Edits to a minibinder against a crab zinc-binding domain protein

The target is the reverse transcriptase zinc-binding domain-containing protein of Portunus trituberculatus, possibly a single domain of it.

Target sequence: MNLALDPYCPWCISILETMNHFMLECPRFHSHRVVLQEQLRALGVTTFDLPTLLGATGIDSSRQSAVLRLTCAFLNKTNQLQRL

Starting binder: DIEERRKLMIEYRKKKIKFLKYALKTADKLEYYDDLEEKDPNYKYSKSQQKELNEIIKENRKLADELIAAEKKLLQ

This is the structural model for those sequences.
């Protein structure tokens, strides 16, 4: 576990690597983000913000597990745990 | 205050790690349940399966809310 890791995004100058930056903004993950957005749209989910992506907040109970699965696939494909 | 910001960063990192580990730990279980529904759209979850799914969703929401809150503090 790299608790002393530099908090800045390694690809964006002087930007903290927050979940907001990583999930919604960082150009390094643009293609992964587009795929996630299309997958969510296929479920009828058009809101693209952290509460929706990370917690399935505001999502109908029948689709919450699917939203969480898609977010987990995104996190896995982008190697987020291994980058910690 | 530099020290206060360092403490907020440490707390944020703890919440981020906790969330990511939980999300990735449960990913295979979520995939398993999606596969069941794909093979049989009328599949009915047992009581224990429904309880497990509800627990995963509830814990994931809790950890997500904590992480988002810690991130907001860090960015103040």
């Amino acid at each position: 576990m790299n608790l002393a890791l530099d908090p800045y995004c390694p690809w964006c100058i002087s930007i903290l690597e927050t979940m907001n930056h990583f999930m919604l903004e960082c150009p390094r993950f643009h293609s992964h983000r587009v795929v996630l957005q299309e997958q969510l749209r296929a479920l009828g989910v058009t809101t693209f913000d952290l509460p929706t992506l990370l917690g399935a907040t505001g999502i109908d109970s029948s689709r919450q597990s699917a939203v969480l699965r898609l977010t987990c696939a995104f996190l896995n494909k982008t190697n987020q745990l291994q980058r910690l | 205050d530099i020290e206060e910001r360092r403490k907020l960063m440490i707390e944020y990192r703890k919440k981020k790690i906790k969330f990511l580990k939980y999300a990735l730990k449960t990913a295979d279980k979520l995939e398993y349940y999606d596969d069941l529904e794909e093979k049989d759209p009328n599949y009915k979850y047992s009581k224990s399966q429904q309880k497990e799914l509800n627990e995963i969703i509830k814990e994931n929401r809790k950890l997500a809310d904590e992480l988002i809150a810690a991130e907001k503090k860090l960015l103040q």

All structures and binding effects here are computed estimates, untested by experiment.

The first mutant carries the binder edits Ile17→Trp, Ile57→His and Asn60→Pro. Ile17 touches target Leu84, Ile57 rests on target Gln64, Ser65 and Leu68, and Asn60 hydrogen-bonds to the target's Leu54 backbone. Predicted binding is far weaker than in the starting design, the initial reference. Trp17 keeps its contact, His57 reaches only target Gln64, and positions 30, 57 and 60 all lose target Leu68. Proline may also distort the second helix.

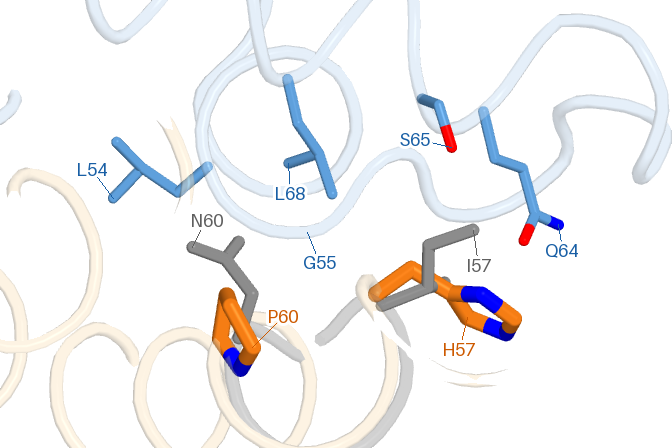
Ile57→His and Asn60→Pro near target Leu54, Gln64 and Leu68, with old side chains gray, new ones orange and target residues blue. Throughout, dashed lines are the polar contacts of just the one model drawn; the description keeps to bonds found in a majority of the models.

Next come Met9→Leu, at a contact with target Pro7, and Asp34→His, at a salt bridge with target Arg69. The model estimates that the pair boosts binding, and this mutant becomes the reference. Both new residues pack against the same partners. Binder Glu31 keeps its own salt bridge to Arg69 and adds packing, so the second acid is perhaps dispensable.

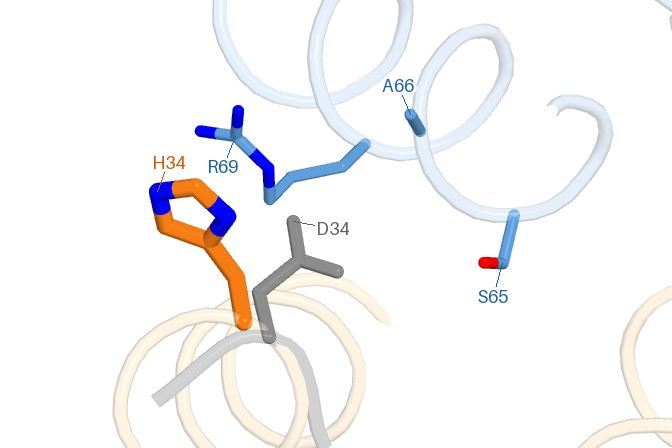
Asp34→His beside target Ser65, Ala66 and Arg69.

Arg13→Pro, Ile57→Ala and Arg61→Ile alter a contact with target Leu5, the packing around target Leu68, and hydrogen bonds to the target's Gly55 and Ala56 backbone. These changes seem to hurt predicted binding badly. Pro13 has no steady partner, Ala57 hardly reaches Leu68, and Ile61 touches Gly55 without bonding. Lost contacts and a proline in the first helix could each contribute.

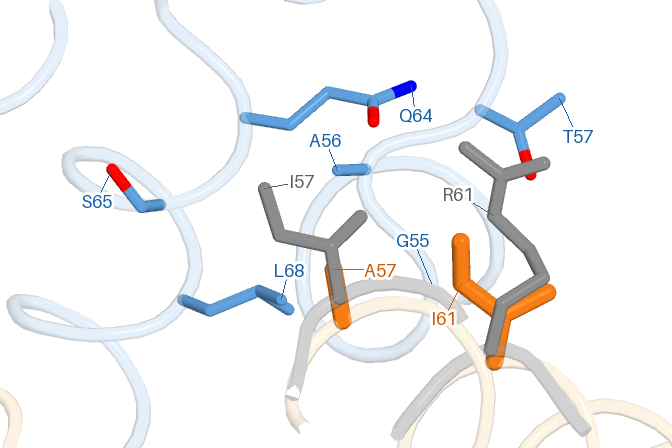
Arg61→Ile and Ile57→Ala near target Gly55, Ala56, Gln64 and Leu68.

Leu20→Ile and Leu24→Gln edit neighbors on the first helix. Leu20 lies against target Leu75, Gln80 and Leu84, and Leu24 against target Leu75, Asn76 and Leu81. The modeled hold is about unchanged, so the reference stays. Gln24 only grazes Asn76, but Ile20 covers Gln80, Leu81 and Leu84, which may preserve enough hydrophobic contact.

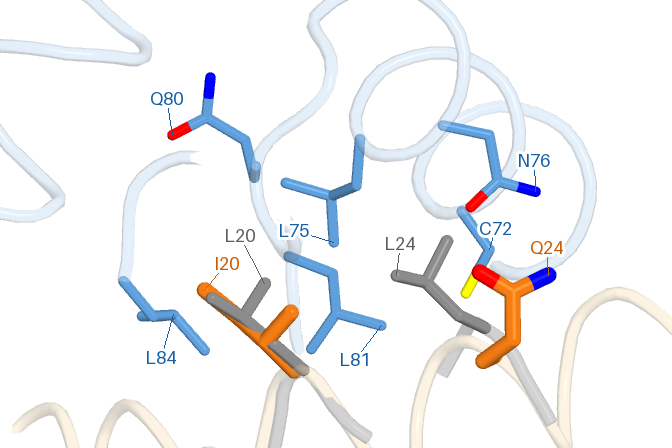
Leu20→Ile and Leu24→Gln facing target Leu75, Asn76, Leu81 and Leu84.

Arg61→Thr replaces the residue bonded to target Gly55 and Ala56, and Asp65→His one that brushes target Thr57. The model expects essentially unaltered binding, and neither edit is kept. Thr61 retains the Gly55 backbone bond and His65 adds a hydrogen bond to Thr57, plausibly making up for arginine's longer reach.

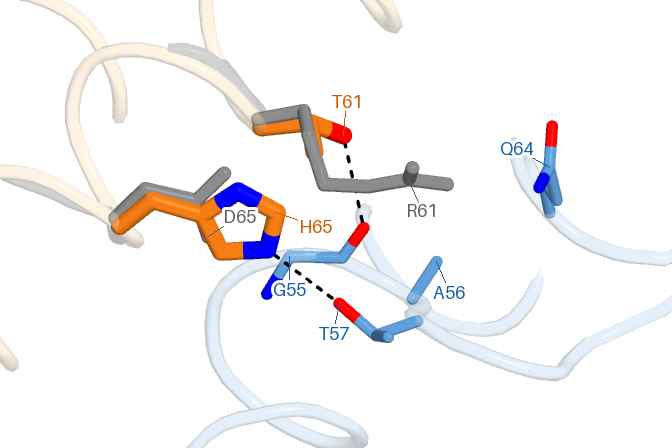
Arg61→Thr and Asp65→His near target Gly55, Ala56 and Thr57.

Glu55→Asp changes a residue without steady target contact, while Asn60→Phe changes one that bonds to target Leu54 and touches target Leu68. In the model, the mutant appears to match the reference, which stands. Asp55 remains out of contact. Phe60 gives up the hydrogen bond but packs on target Leu68 and Cys72, apparently an even trade.

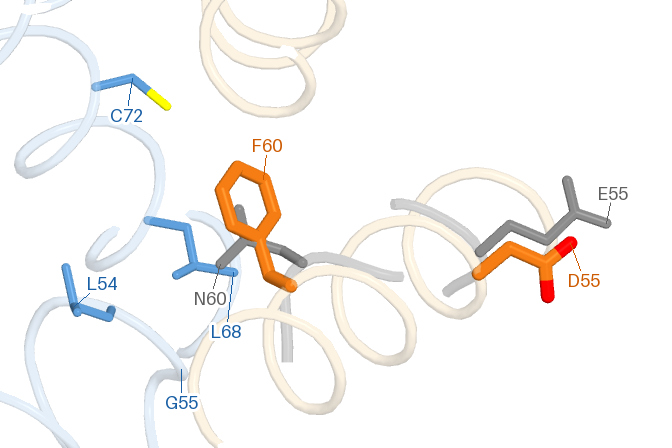
Asn60→Phe and Glu55→Asp, with target Leu54, Leu68 and Cys72.

Lys14→Arg and Asp65→Thr involve peripheral residues: Lys14 has no lasting partner, and Asp65 scarcely meets target Thr57. Predicted binding is much weaker than in the reference. The model cannot place this mutant on the target with confidence, and the sparse original contacts do not explain why.

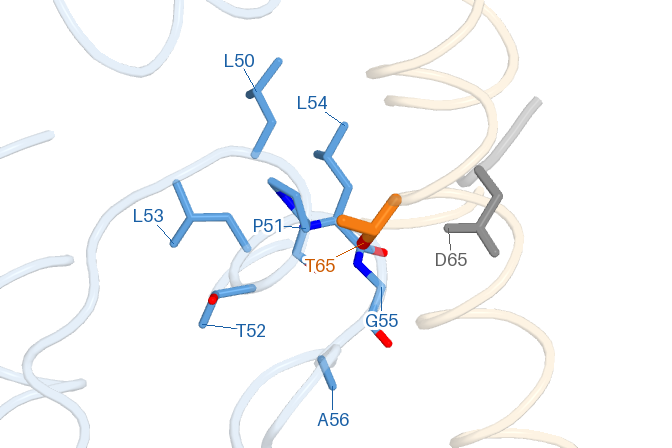
Asp65→Thr near target Pro51, Leu54 and Gly55, with the mutant overlaid on the reference pose.

The following mutant combines Ile17→Tyr, Arg61→Tyr and Leu75→His. The old residues meet target Leu84, the Gly55–Ala56 backbone and Thr18, respectively. The model estimates diminished binding. Tyr17 adds target Leu81, and Tyr61 packs broadly and bonds to the target's Gln64 backbone. However, the bonds to target Gly55, Ala56 and Leu54 disappear and His75 nearly leaves Thr18, losses that may outweigh the added packing.

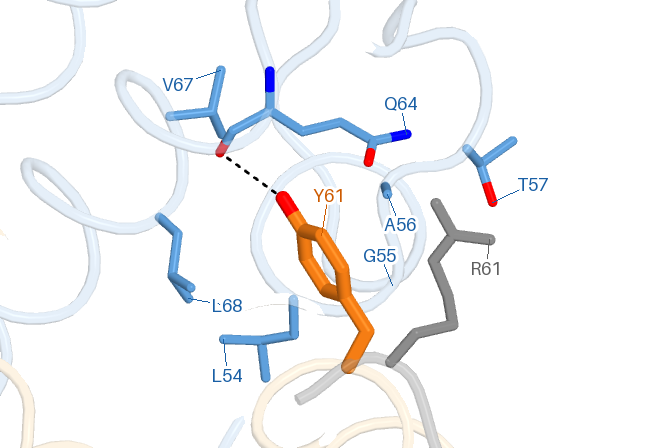
Arg61→Tyr among target Leu54, Gly55, Ala56 and Gln64.

Ala23→Gly edits a residue lightly touching target Cys72 and Leu75, and Leu30→Gln one packed on target Leu68 and Arg69. The changes seem to hurt considerably in the prediction. Gly23 only skims Cys72, while Gln30 exchanges its packing for a bond to the Arg69 backbone. Uncovering Leu68 is a plausible cost, as is glycine's tendency to loosen helices.

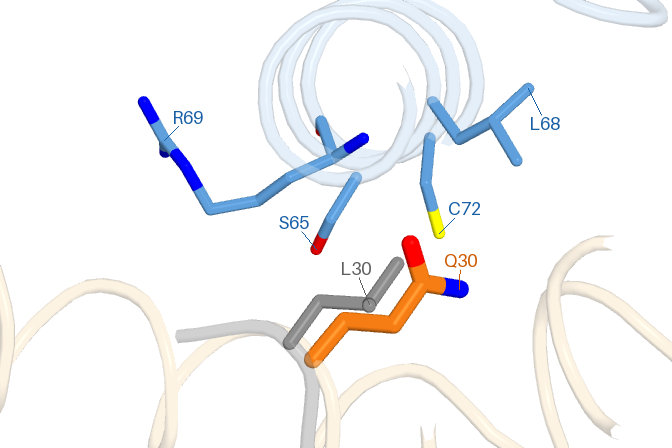
Leu30→Gln beside target Leu68, Arg69 and Cys72.

Arg13→His, Leu53→Met and Asn60→Asp affect a contact with target Leu5, a faint one with target Ser65, and the bond to target Leu54. The computed hold stays about the same, as does the choice of reference. His13 grazes target Pro7, Met53 remains marginal, and Asp60 keeps only its packing on target Leu68. The Leu54 hydrogen bond again looks expendable.

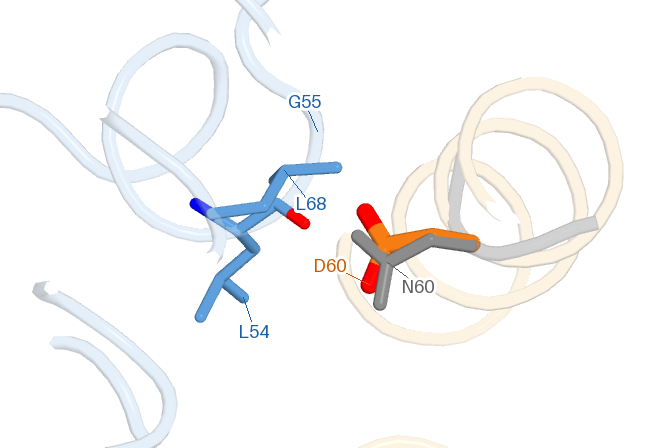
Asn60→Asp near target Leu54, Gly55 and Leu68.

Ile17→Thr, Leu24→Lys and Asn60→Phe come together next. Ile17 touches target Leu84, Leu24 covers target Leu75, Asn76 and Leu81, and Asn60 meets target Leu54 and Leu68. The model expects improved binding, making this the reference, with Leu9 and His34 carried along. Thr17 leaves the interface, Lys24 lies on Leu81 and Leu84, presumably through its hydrocarbon stem, and Phe60 covers Leu68 and target Cys72. Since Phe60 brought no net gain earlier, the benefit may lie in the other edits or the combination.

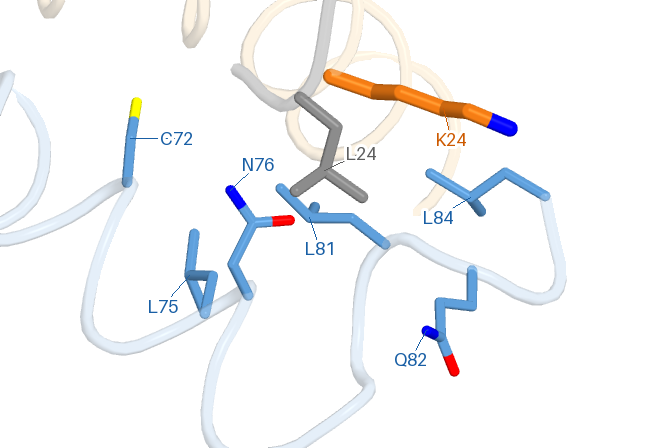
Leu24→Lys near target Leu75, Asn76, Leu81 and Leu84.

Leu20→Tyr and Arg61→Ile replace a residue now packed on target Leu75, Leu81 and Leu84 and the one bonded to target Gly55 and Ala56. The modeled binder appears to underperform the reference. Tyr20 meets target Met1 and Gln80 instead, suggesting a poor fit among the leucines. Ile61 packs on target Gly55 and Leu68 but cannot supply the bonds, and binder Tyr12 and Lys16 lose target Met19.

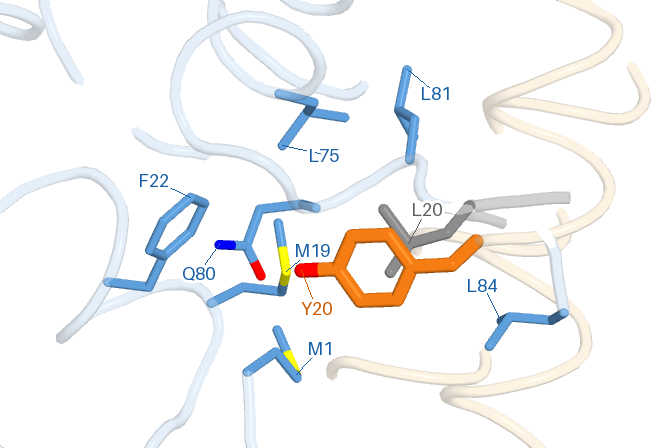
Leu20→Tyr with target Met1, Leu75, Gln80, Leu81 and Leu84.

Tyr12→Asp, Glu31→Gln and Phe60→Tyr alter hydrogen bonds to the target's Glu17 and Met19 backbone, the salt bridge to target Arg69, and packing on target Leu68 and Cys72. The predicted association is far weaker than the reference's. Tyr60 keeps its packing and gains a bond to target Leu54, but Asp12 makes no steady contact and neutral Gln31 barely reaches Arg69. Those two losses are the likelier causes.

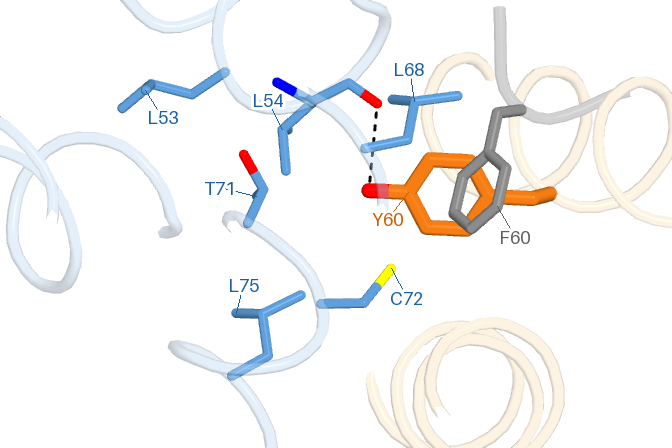
Phe60→Tyr among target Leu54, Leu68 and Cys72.

In Leu20→Met, Leu53→Arg and Glu71→Ala, Leu20 starts on the three target leucines, Leu53 brushes target Ser65, and Glu71 bonds to the target's Met19 and Asn20 backbone. The model estimates a steep fall in binding. Met20 touches only target Gln80 and Leu84, Arg53 stays marginal, and Ala71 merely packs on target Thr18. Losing the carboxylate, well suited to accepting backbone hydrogen bonds, probably adds to the poorer packing.

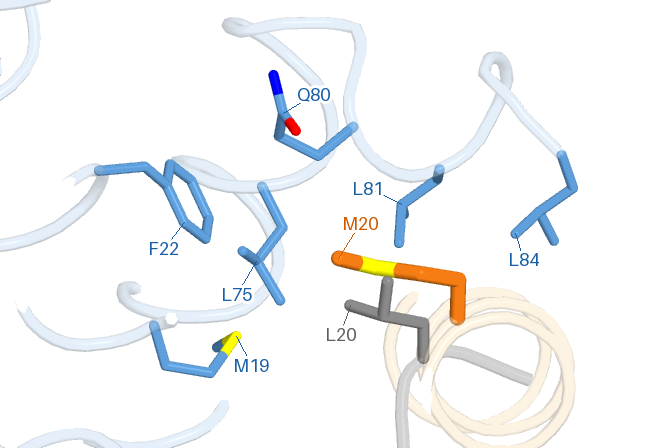
Leu20→Met near target Leu75, Gln80, Leu81 and Leu84.

Glu31→Val, Leu53→Asp and Ala64→Asp change the partner of target Arg69, the faint contact with target Ser65, and a small residue against target Leu54. Together they seem very damaging to predicted binding. Asp53 bonds to Ser65 and Asp64 to target Gly55, yet Val31 forms no salt bridge and binder Glu71 loses target Met19. A charge pressed against Leu54 is probably also costly.

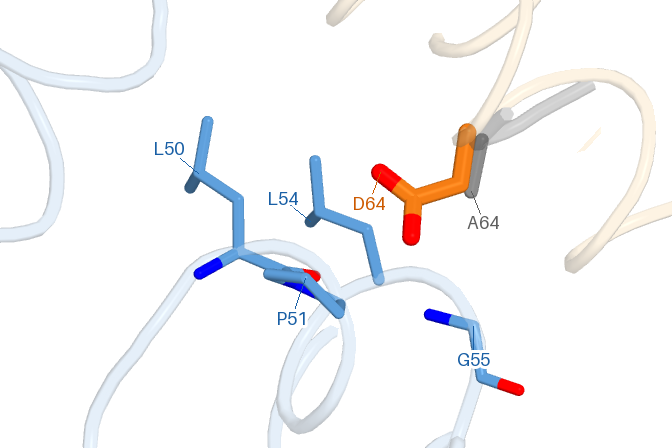
Ala64→Asp beside target Pro51, Leu54 and Gly55.

Leu20→Glu, Arg61→Met and Glu71→Thr edit the residue on the target's leucine cluster and those bonded to its Gly55–Ala56 and Met19–Asn20 backbone. The modeled hold loosens greatly. Glu20 has no stable contact, as might be expected of a charge facing leucines. Met61 packs on target Gly55 and Leu68 and Thr71 on target Thr18, but both sets of hydrogen bonds are gone.

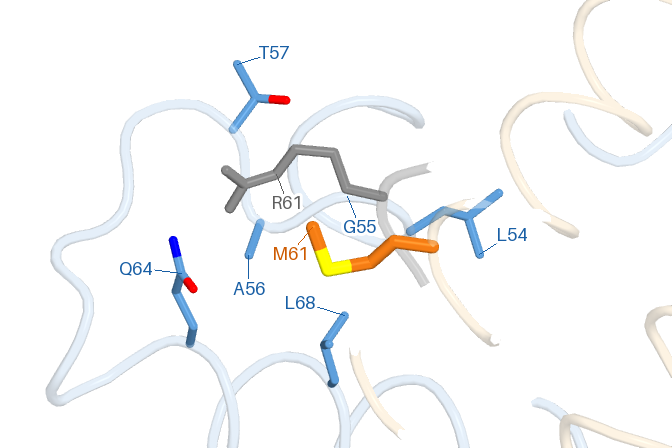
Arg61→Met near target Gly55, Ala56 and Leu68.

The best design overall carries Met9→Leu, Ile17→Thr, Leu24→Lys, Asp34→His and Asn60→Phe. It is predicted to bind far better than the start, with a confidently modeled interface.

Final binder: DIEERRKLLIEYRKKKTKFLKYAKKTADKLEYYHDLEEKDPNYKYSKSQQKELNEIIKEFRKLADELIAAEKKLLQ

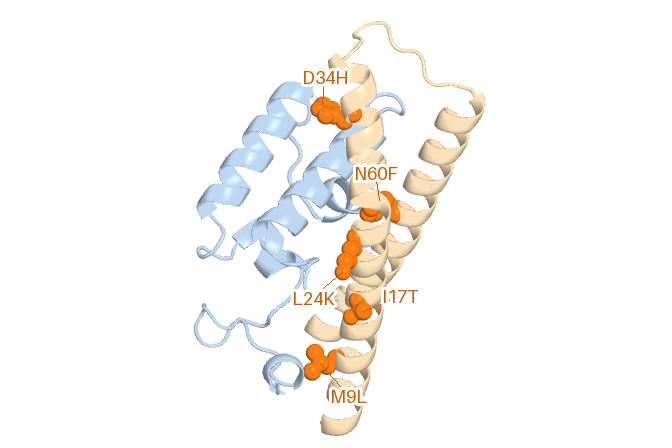
The final complex, with the target pale blue, the binder pale orange and side chains that differ from the start as orange spheres.

Because every mutant combines edits, preferences at single positions are inferences. The predictions favor two helices that cover the target's hydrophobic patches. Binder position 20 suits leucine or isoleucine against the target's C-terminal leucines, with lysine at 24 alongside. Binder Leu30 and Ile57 cover target Leu68, joined by Phe60, although position 60 also tolerates asparagine or aspartate. Small Ala64 fits against target Leu54.

The predictions also favor keeping four polar anchors on the binder: Tyr12 and Glu71 for the backbone of target residues 17–20, Glu31 for target Arg69, and a hydrogen-bond donor at 61, arginine or possibly threonine, for target Gly55. Every mutant that replaces one of these with a residue lacking its bond fares worse, even when new contacts form elsewhere. The models argue against proline or glycine within the helices, acids at 20 or 64, and aromatic rings at 17 or 20.